Client: The target is a bacterial enzyme of the catechol 2,3-dioxygenase-like lactoylglutathione lyase family.

Target sequence: MPIHFHHVLLAAHDKAEAATFLAWLFGLNAPTFWGPFATVYLEDGTHIQFAKPETESIQMQHVAFLVDNRTFDEIYGRMLTSQLDHWADPQMTLPGQVNTHHGGRGVYFKDPTGHGLEIITRLPSS

Starting minibinder: SIRMKMTRENFEVFERGVEKLGARIVTARFNDKGEVIFTYEVSDELKETIKALIRYFYRKLNQ

Predicted structure:
């Protein structure tokens, strides 16, 4: 069944800030700008686009990223270095903590717009 | 120049990320108040991108 996830669009108050924050935090290449979009490419060719909507109100989304242990350590280190608020839980009640669900690690944080982001390390085949 | 509350260790991490995004830190010094004062250089193509990142960190770290 050859269906693959390719990209998602997230609304942003400031698309350059949102895209650059993510690229910096994840250690990715600088965003590209084309038309209304600021785009951050992941290493597998999938990407996240940011665009400013016509409305002032943005409905917050949740996006999770599966990363290996080395990448988790690198991102979490940058989170601590930048004093990025983060939580072990999606309700954001356990500040400054990482969870160990399903034998891996996970952590929640917010992007500059307020979208809920998450990195997790549980590999599909482990 | 830009002033941020940041340790030397944290600035090294910040700098590596800024350089990966295409900017270069030109000067940096640390004062007795736990702040780094730095300048950077970036191509015209990436200027908006790096300014957005610096703006984010400035807001977040300067209280």
């Amino acid at each position: 069944m050859p269906i693959h996830f390719h990209h998602v669009l997230l609304a942003a108050h400031d698309k350059a800030e949102a895209a650059t924050f993510l690229a910096w935090l994840f250690g990715l290449n600088a965003p590209t700008f084309w038309g209304p979009f600021a785009t951050v490419y992941l290493e597998d060719g999938t990407h996240i686009q940011f665009a400013k909507p016509e409305t002032e109100s943005i409905q917050m989304q949740h996006v999770a990223f599966l990363v290996d242990n080395r990448t988790f350590d690198e991102i979490y280190g940058r989170m601590l270095t930048s004093q990025l608020d983060h939580w072990a839980d999606p309700q954001m009640t356990l500040p400054g903590q990482v969870n160990t669900h399903h034998g891996g690690r996970g952590v929640y944080f917010k992007d500059p717009t307020g979208h809920g982001l998450e990195i997790i390390t549980r590999l599909p085949s482990s | 120049s830009i002033r941020m509350k940041m340790t030397r260790e944290n600035f090294e991490v910040f700098e590596r990320g800024v350089e990966k995004l295409g900017a270069r830190i030109v000067t940096a010094r640390f004062n007795d108040k736990g702040e780094v004062i730095f300048t950077y250089e970036v191509s015209d193509e990436l200027k908006e991108t790096i300014k957005a990142l610096i703006r984010y960190f400035y807001r977040k770290l300067n209280q």

Consultant: All structures and binding effects discussed here are computed predictions rather than measurements.

Client: What does p.Glu48Ser do in the binder's second helix?

Consultant: It is expected to hurt. Neither side chain holds a steady target contact. Elsewhere, binder Ala52 loses target Glu17, while binder Lys60 gains a salt bridge to target Asp85. These shifts offer no clear explanation.

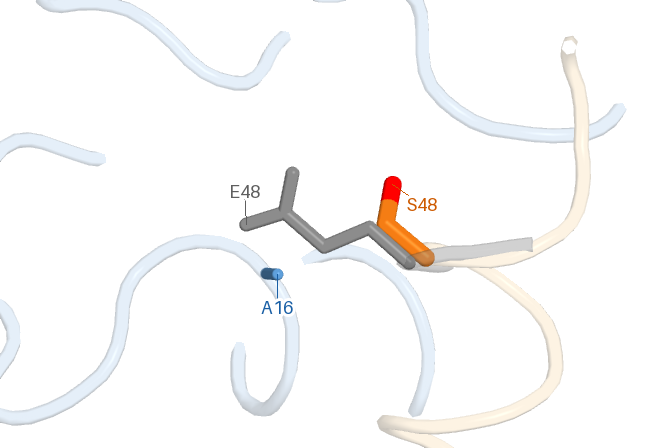
Position 48 in p.Glu48Ser near target Ala16, with the old side chain gray, the new one orange and target residues blue. The close-ups each come from a single predicted structure, whose polar contacts are dashed; the text goes by what most predictions agree on, which may be fewer bonds.

Client: And p.Leu53Ile, in the same helix?

Consultant: The predicted effect is strongly negative. Both residues rest against target Thr20 and Trp24, so contacts alone don't explain it. Isoleucine branches closer to the backbone, which may suit this spot or the helix less well.

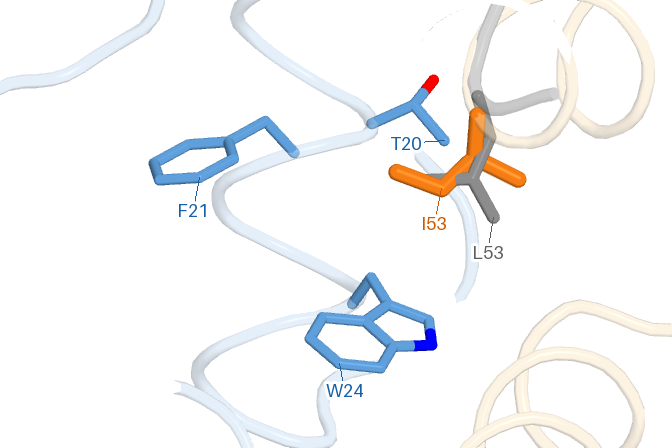
The p.Leu53Ile site with target Thr20, Phe21 and Trp24.

Client: How about p.Arg59Lys, near that helix's end?

Consultant: It underperforms in silico. The salt bridge to target Glu17 survives, but arginine's longer reach and forked tip may pair better with the carboxylate.

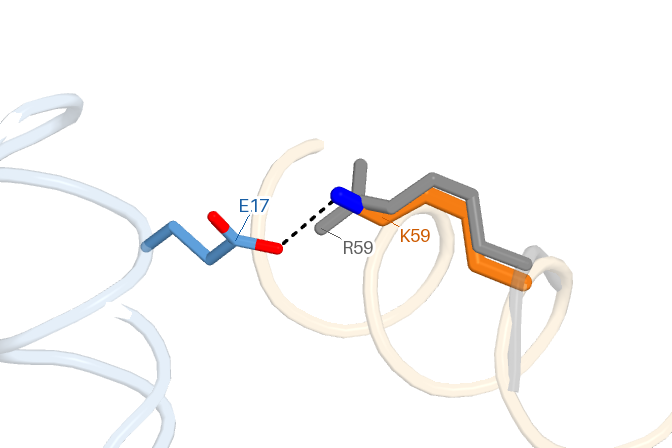
The p.Arg59Lys site with target Glu17.

Client: What about p.Val13Ala, in the first helix?

Consultant: It comes out behind in the prediction. Valine sits against target Thr81, which alanine only grazes, and binder Leu21 loses target Ala23. The smaller side chain probably leaves space unfilled.

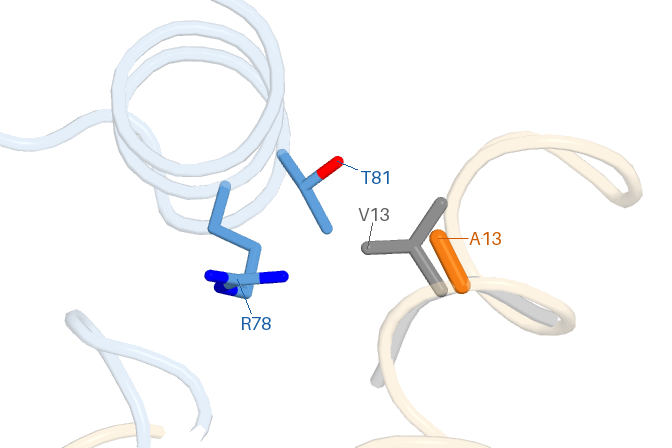
The p.Val13Ala site with target Arg78 and Thr81.

Client: And next door, p.Phe14Leu?

Consultant: The prediction is essentially unchanged, so the parent sequence stays. Leucine gives up phenylalanine's contact with target Trp24, and the interface rearranges: binder Val13 moves from target Thr81 to Ser82, and binder Glu48 reaches target Phe33. Gains and losses may cancel.

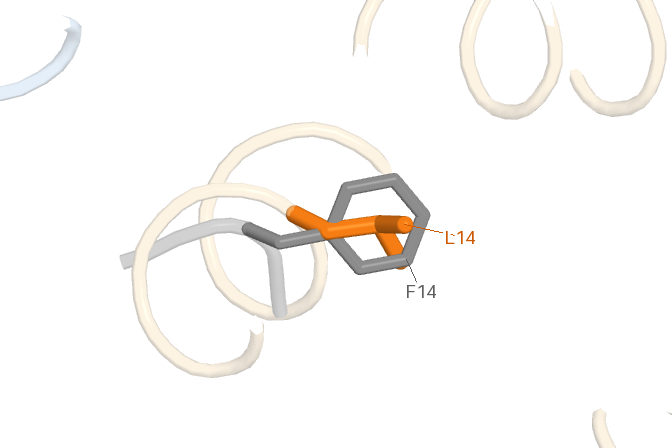
The p.Phe14Leu site, with the old binder laid onto the new pose and no target residue close enough to draw.

Client: How does p.Arg55Glu/p.Lys60Arg fare?

Consultant: The pair is expected to hurt. Position 55 loses its salt bridge to target Asp14. Arg60 hydrogen-bonds to the backbone of target Gln83 and contacts Leu84, in a loop the lysine only brushed. The lost bridge is a plausible cause, though neither replacement is isolated.

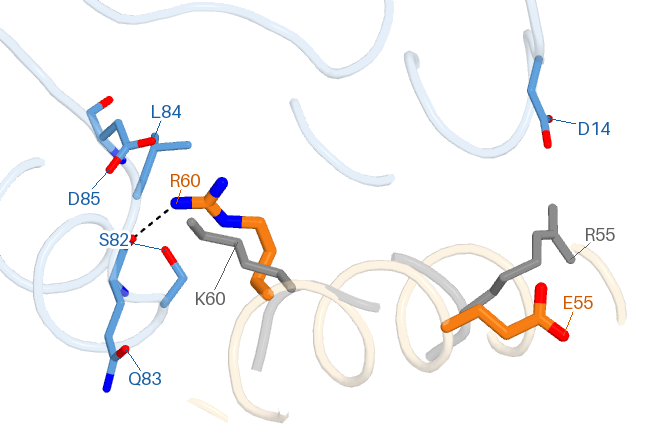
The p.Arg55Glu/p.Lys60Arg sites with target Asp14, Gln83, Leu84 and neighbors.

Client: What happens with p.Val13Leu?

Consultant: It outperforms in silico and becomes the parent sequence. Valine reached only target Thr81; leucine also meets Trp24, Arg78 and Ser82, apparently filling space between target helices. A few contacts fade elsewhere, but binder Glu48 gains target Ala16 and Phe33, and binder Ala52 gains Thr20.

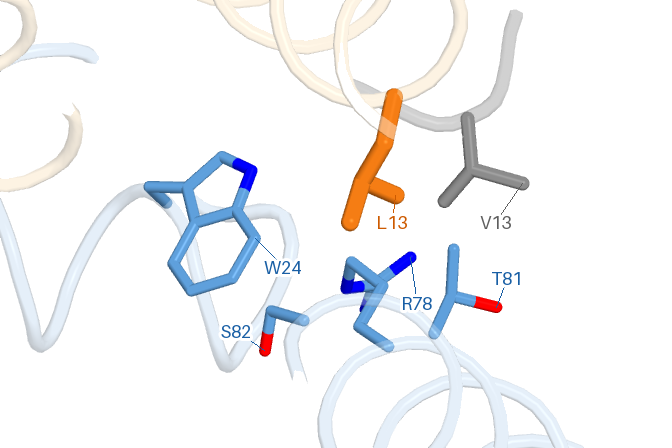
The p.Val13Leu site with target Trp24, Arg78, Thr81 and Ser82.

Client: On that background, p.Arg59Leu?

Consultant: It falls far behind in the prediction, with no reliable placement of the binder. Leucine cannot form arginine's salt bridge to target Glu17, which suggests that this pairing anchors the helix.

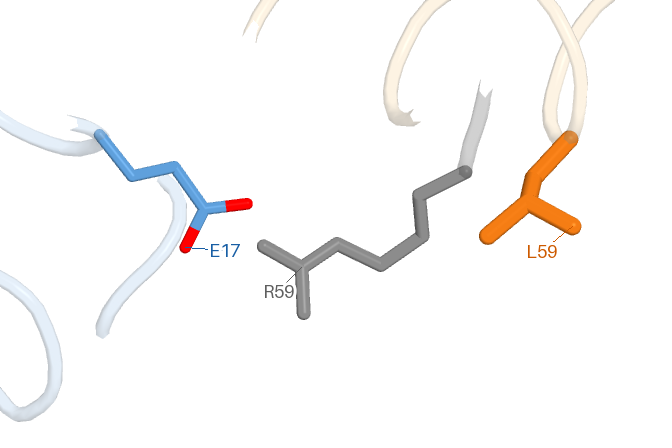
The p.Arg59Leu site with target Glu17.

Client: And p.Arg59Tyr/p.Lys60Tyr?

Consultant: The predicted effect is severely negative, and the binding mode becomes uncertain. In the parent sequence, Arg59 pairs with target Glu17, and Lys60 hydrogen-bonds to the backbone of target Ser82 and Gln83. Losing the charge at 59 could suffice, judging by leucine, but the shares cannot be separated.

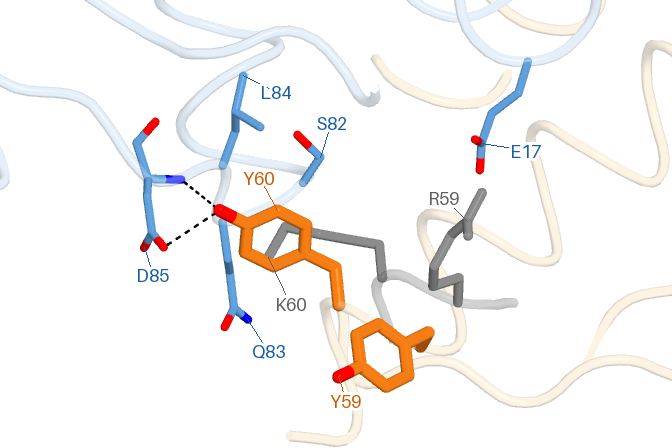
The p.Arg59Tyr/p.Lys60Tyr sites with target Glu17, Ser82, Gln83 and neighbors.

Client: What about p.Arg3Lys, in the first strand?

Consultant: The predicted effect is neutral, and it is not kept. Neither residue engages the target steadily, and the charge is preserved.

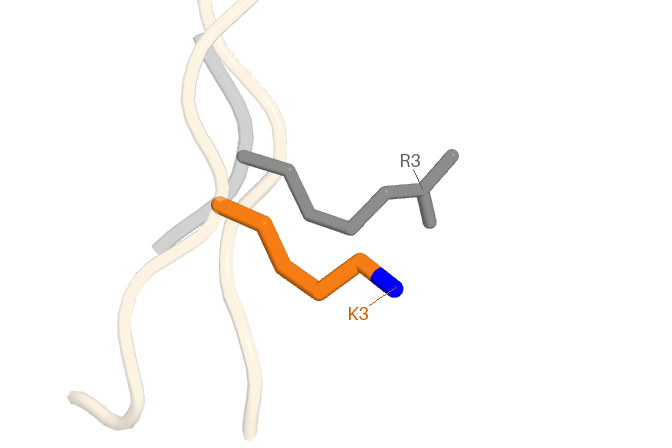
The p.Arg3Lys site, with no target residue close enough to draw.

Client: How does p.Gly17Trp/p.Ala52Gln do?

Consultant: It is expected to hurt badly, and no dependable complex emerges. Binder Gly17, in the first helix, just skims target Trp24, while Ala52, in the second, nestles against target Ala16 and Thr20. Either larger residue might crowd the interface.

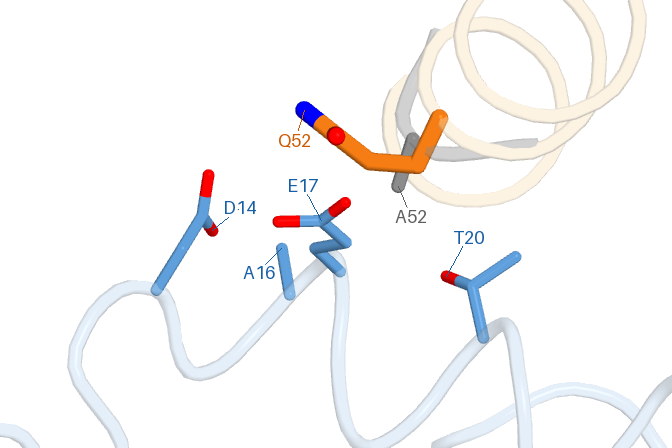
The p.Ala52Gln site with target Asp14, Ala16, Glu17 and Thr20.

Client: And p.Phe57Tyr/p.Arg59Lys?

Consultant: It underperforms by a wide margin in silico, leaving the binder's position unresolved. Binder Phe57 lies against target Trp24, where an added hydroxyl could be hard to bury. Lysine at 59, opposite target Glu17, was already unfavorable alone, so tyrosine cannot take all the blame.

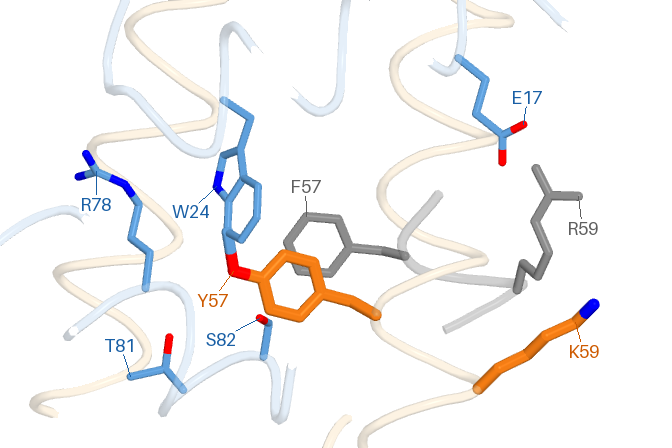
The p.Phe57Tyr/p.Arg59Lys sites with target Glu17, Trp24 and neighbors.

Client: What about p.Glu48Met/p.Phe57Pro?

Consultant: This design comes out far behind, without a trustworthy predicted arrangement. It replaces both the glutamate against target Ala16 and Phe33 and the ring against target Trp24. Proline tends to break helices, making it the likelier culprit, though that is an inference.

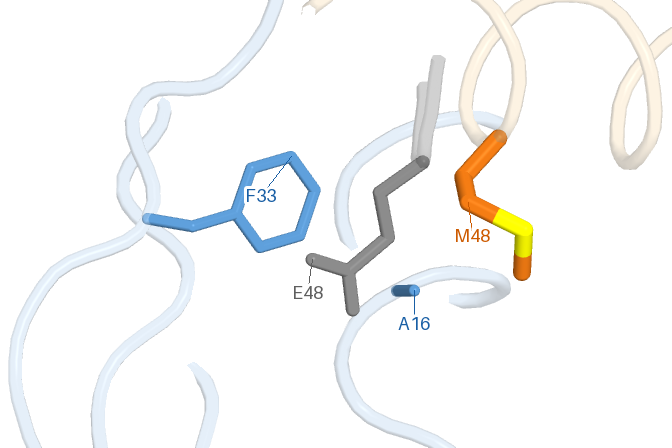
The p.Glu48Met site with target Ala16 and Phe33.

Client: And p.Lys60Met?

Consultant: The predicted effect is negative. Lysine hydrogen-bonds to the backbone of target Ser82 and Gln83, whereas methionine makes no lasting contact. It has similar length but no donor group, which this loop seems to reward.

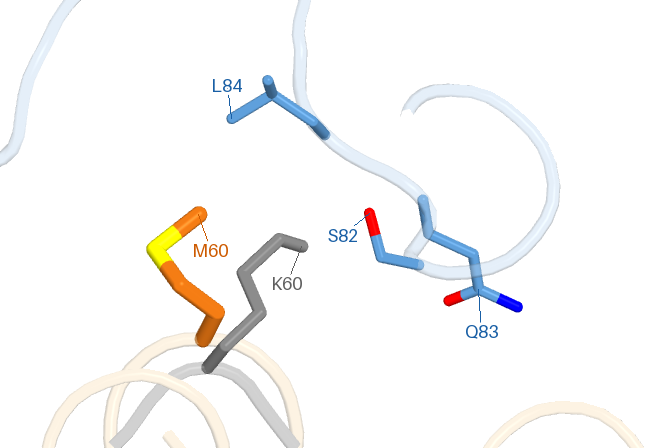
The p.Lys60Met site with target Ser82, Gln83 and Leu84.

Client: How about p.Asn10Gln, in the first helix?

Consultant: It is expected to help, and joins Leu13 in the parent sequence. Asparagine only brushes target Thr81 and Ser82. Glutamine, one carbon longer, lies against Thr81 and hydrogen-bonds to its backbone, so reach is the likely reason. Binder Lys60 also trades its bond to target Ser82 for a salt bridge with Asp85.

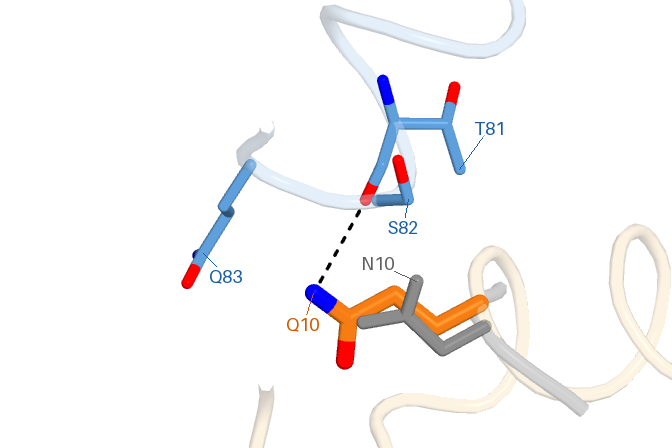
The p.Asn10Gln site with target Thr81, Ser82 and Gln83.

Client: What does p.Leu21Phe/p.Leu46Tyr do?

Consultant: It comes out ahead in the prediction, and both replacements enter the parent sequence. In the first helix, Leu21 contacted only target Ala30; phenylalanine adds Ala23, Trp24 and Asn29. In the second, Tyr46 settles against Ala30, which leucine scarcely reached. Broader rings probably cover this patch better, though neither can be credited separately.

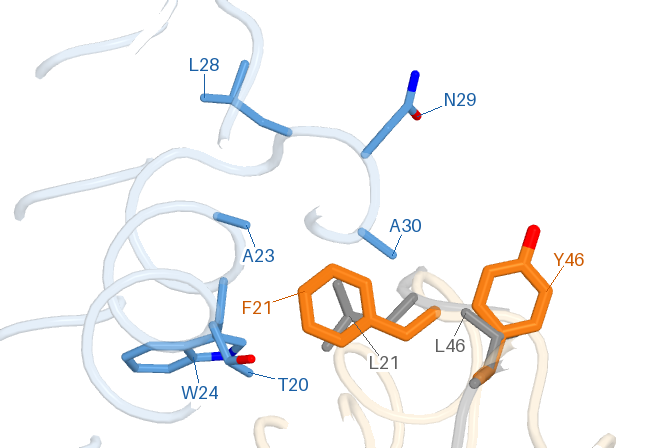
The p.Leu21Phe/p.Leu46Tyr sites with target Ala23, Trp24, Asn29, Ala30 and neighbors.

Client: And p.Glu48Lys?

Consultant: It performs about equally in silico and is not adopted. Lysine keeps glutamate's contacts with target Ala16 and Phe33. Given the earlier serine result, length may matter more here than charge.

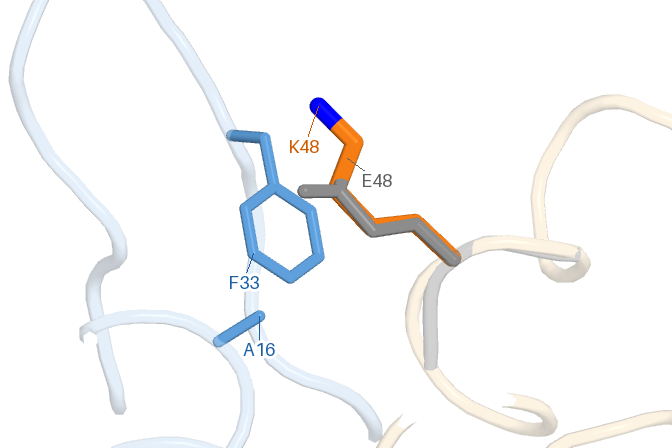
The p.Glu48Lys site with target Ala16 and Phe33.

Client: What about p.Lys20Glu/p.Lys60Tyr?

Consultant: It underperforms in silico. Binder Lys20, in the first helix, skims the target loop from Gly27 to Asn29, and glutamate loses that touch. Tyr60 keeps the backbone hydrogen bond to target Gln83, adds one to Asp85 and contacts Leu84, but binder Tyr56 loses target Trp24. Which replacement is responsible remains unclear.

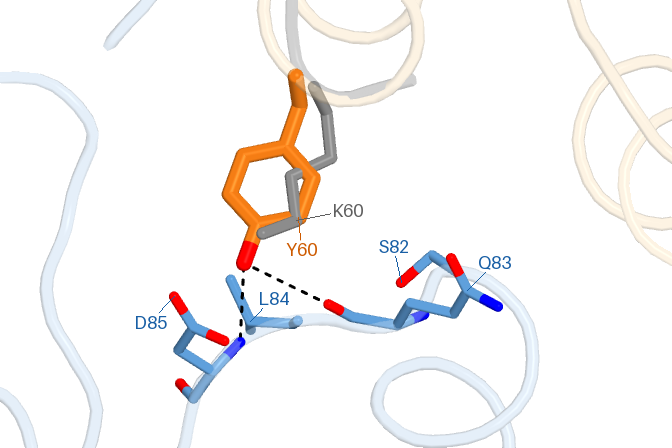
The p.Lys60Tyr site with target Ser82, Gln83, Leu84 and Asp85.

Client: Which design is best overall?

Consultant: The one carrying p.Asn10Gln/p.Val13Leu/p.Leu21Phe/p.Leu46Tyr. It comes out far ahead of the start in the prediction, with a confidently modelled interface.

Final sequence: SIRMKMTREQFELFERGVEKFGARIVTARFNDKGEVIFTYEVSDEYKETIKALIRYFYRKLNQ

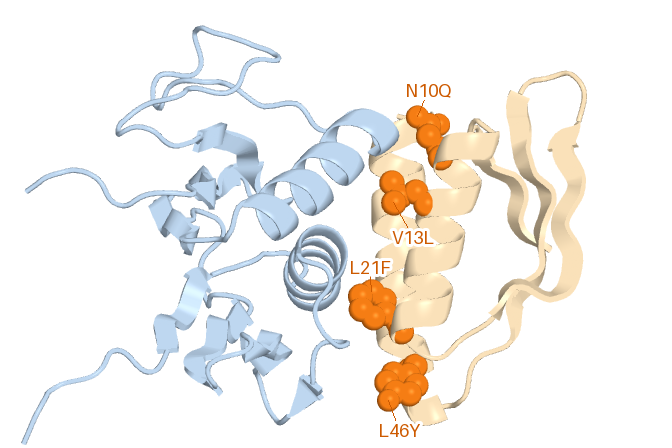
The final complex, with the target pale blue, the binder pale orange and side chains that differ from the start as orange spheres.

Client: So what does this target want from a binder?

Consultant: The predictions favor hydrophobic cover around target Trp24, supplied by binder Leu13, Phe21, Leu53, Tyr56 and Phe57. Leucine does better than smaller residues at 13 and much better than isoleucine at 53. Aromatic rings at 21 and 46, taken together, suit the patch around target Ala30.

Polar contacts frame that core. The predictions favor arginine at binder position 59 for target Glu17, and probably at 55 for target Asp14. Binder Gln10 and Lys60 offer long side chains that hydrogen-bond to the backbone of target Thr81 and Gln83. Position 48 accepts a long side chain of either charge.

They disfavor replacing Arg59, even with lysine, shrinking 13 or 48, and removing the donor at 60. Bulk at 17 and 52, and tyrosine or proline at 57, also look risky, although that evidence comes only from paired replacements.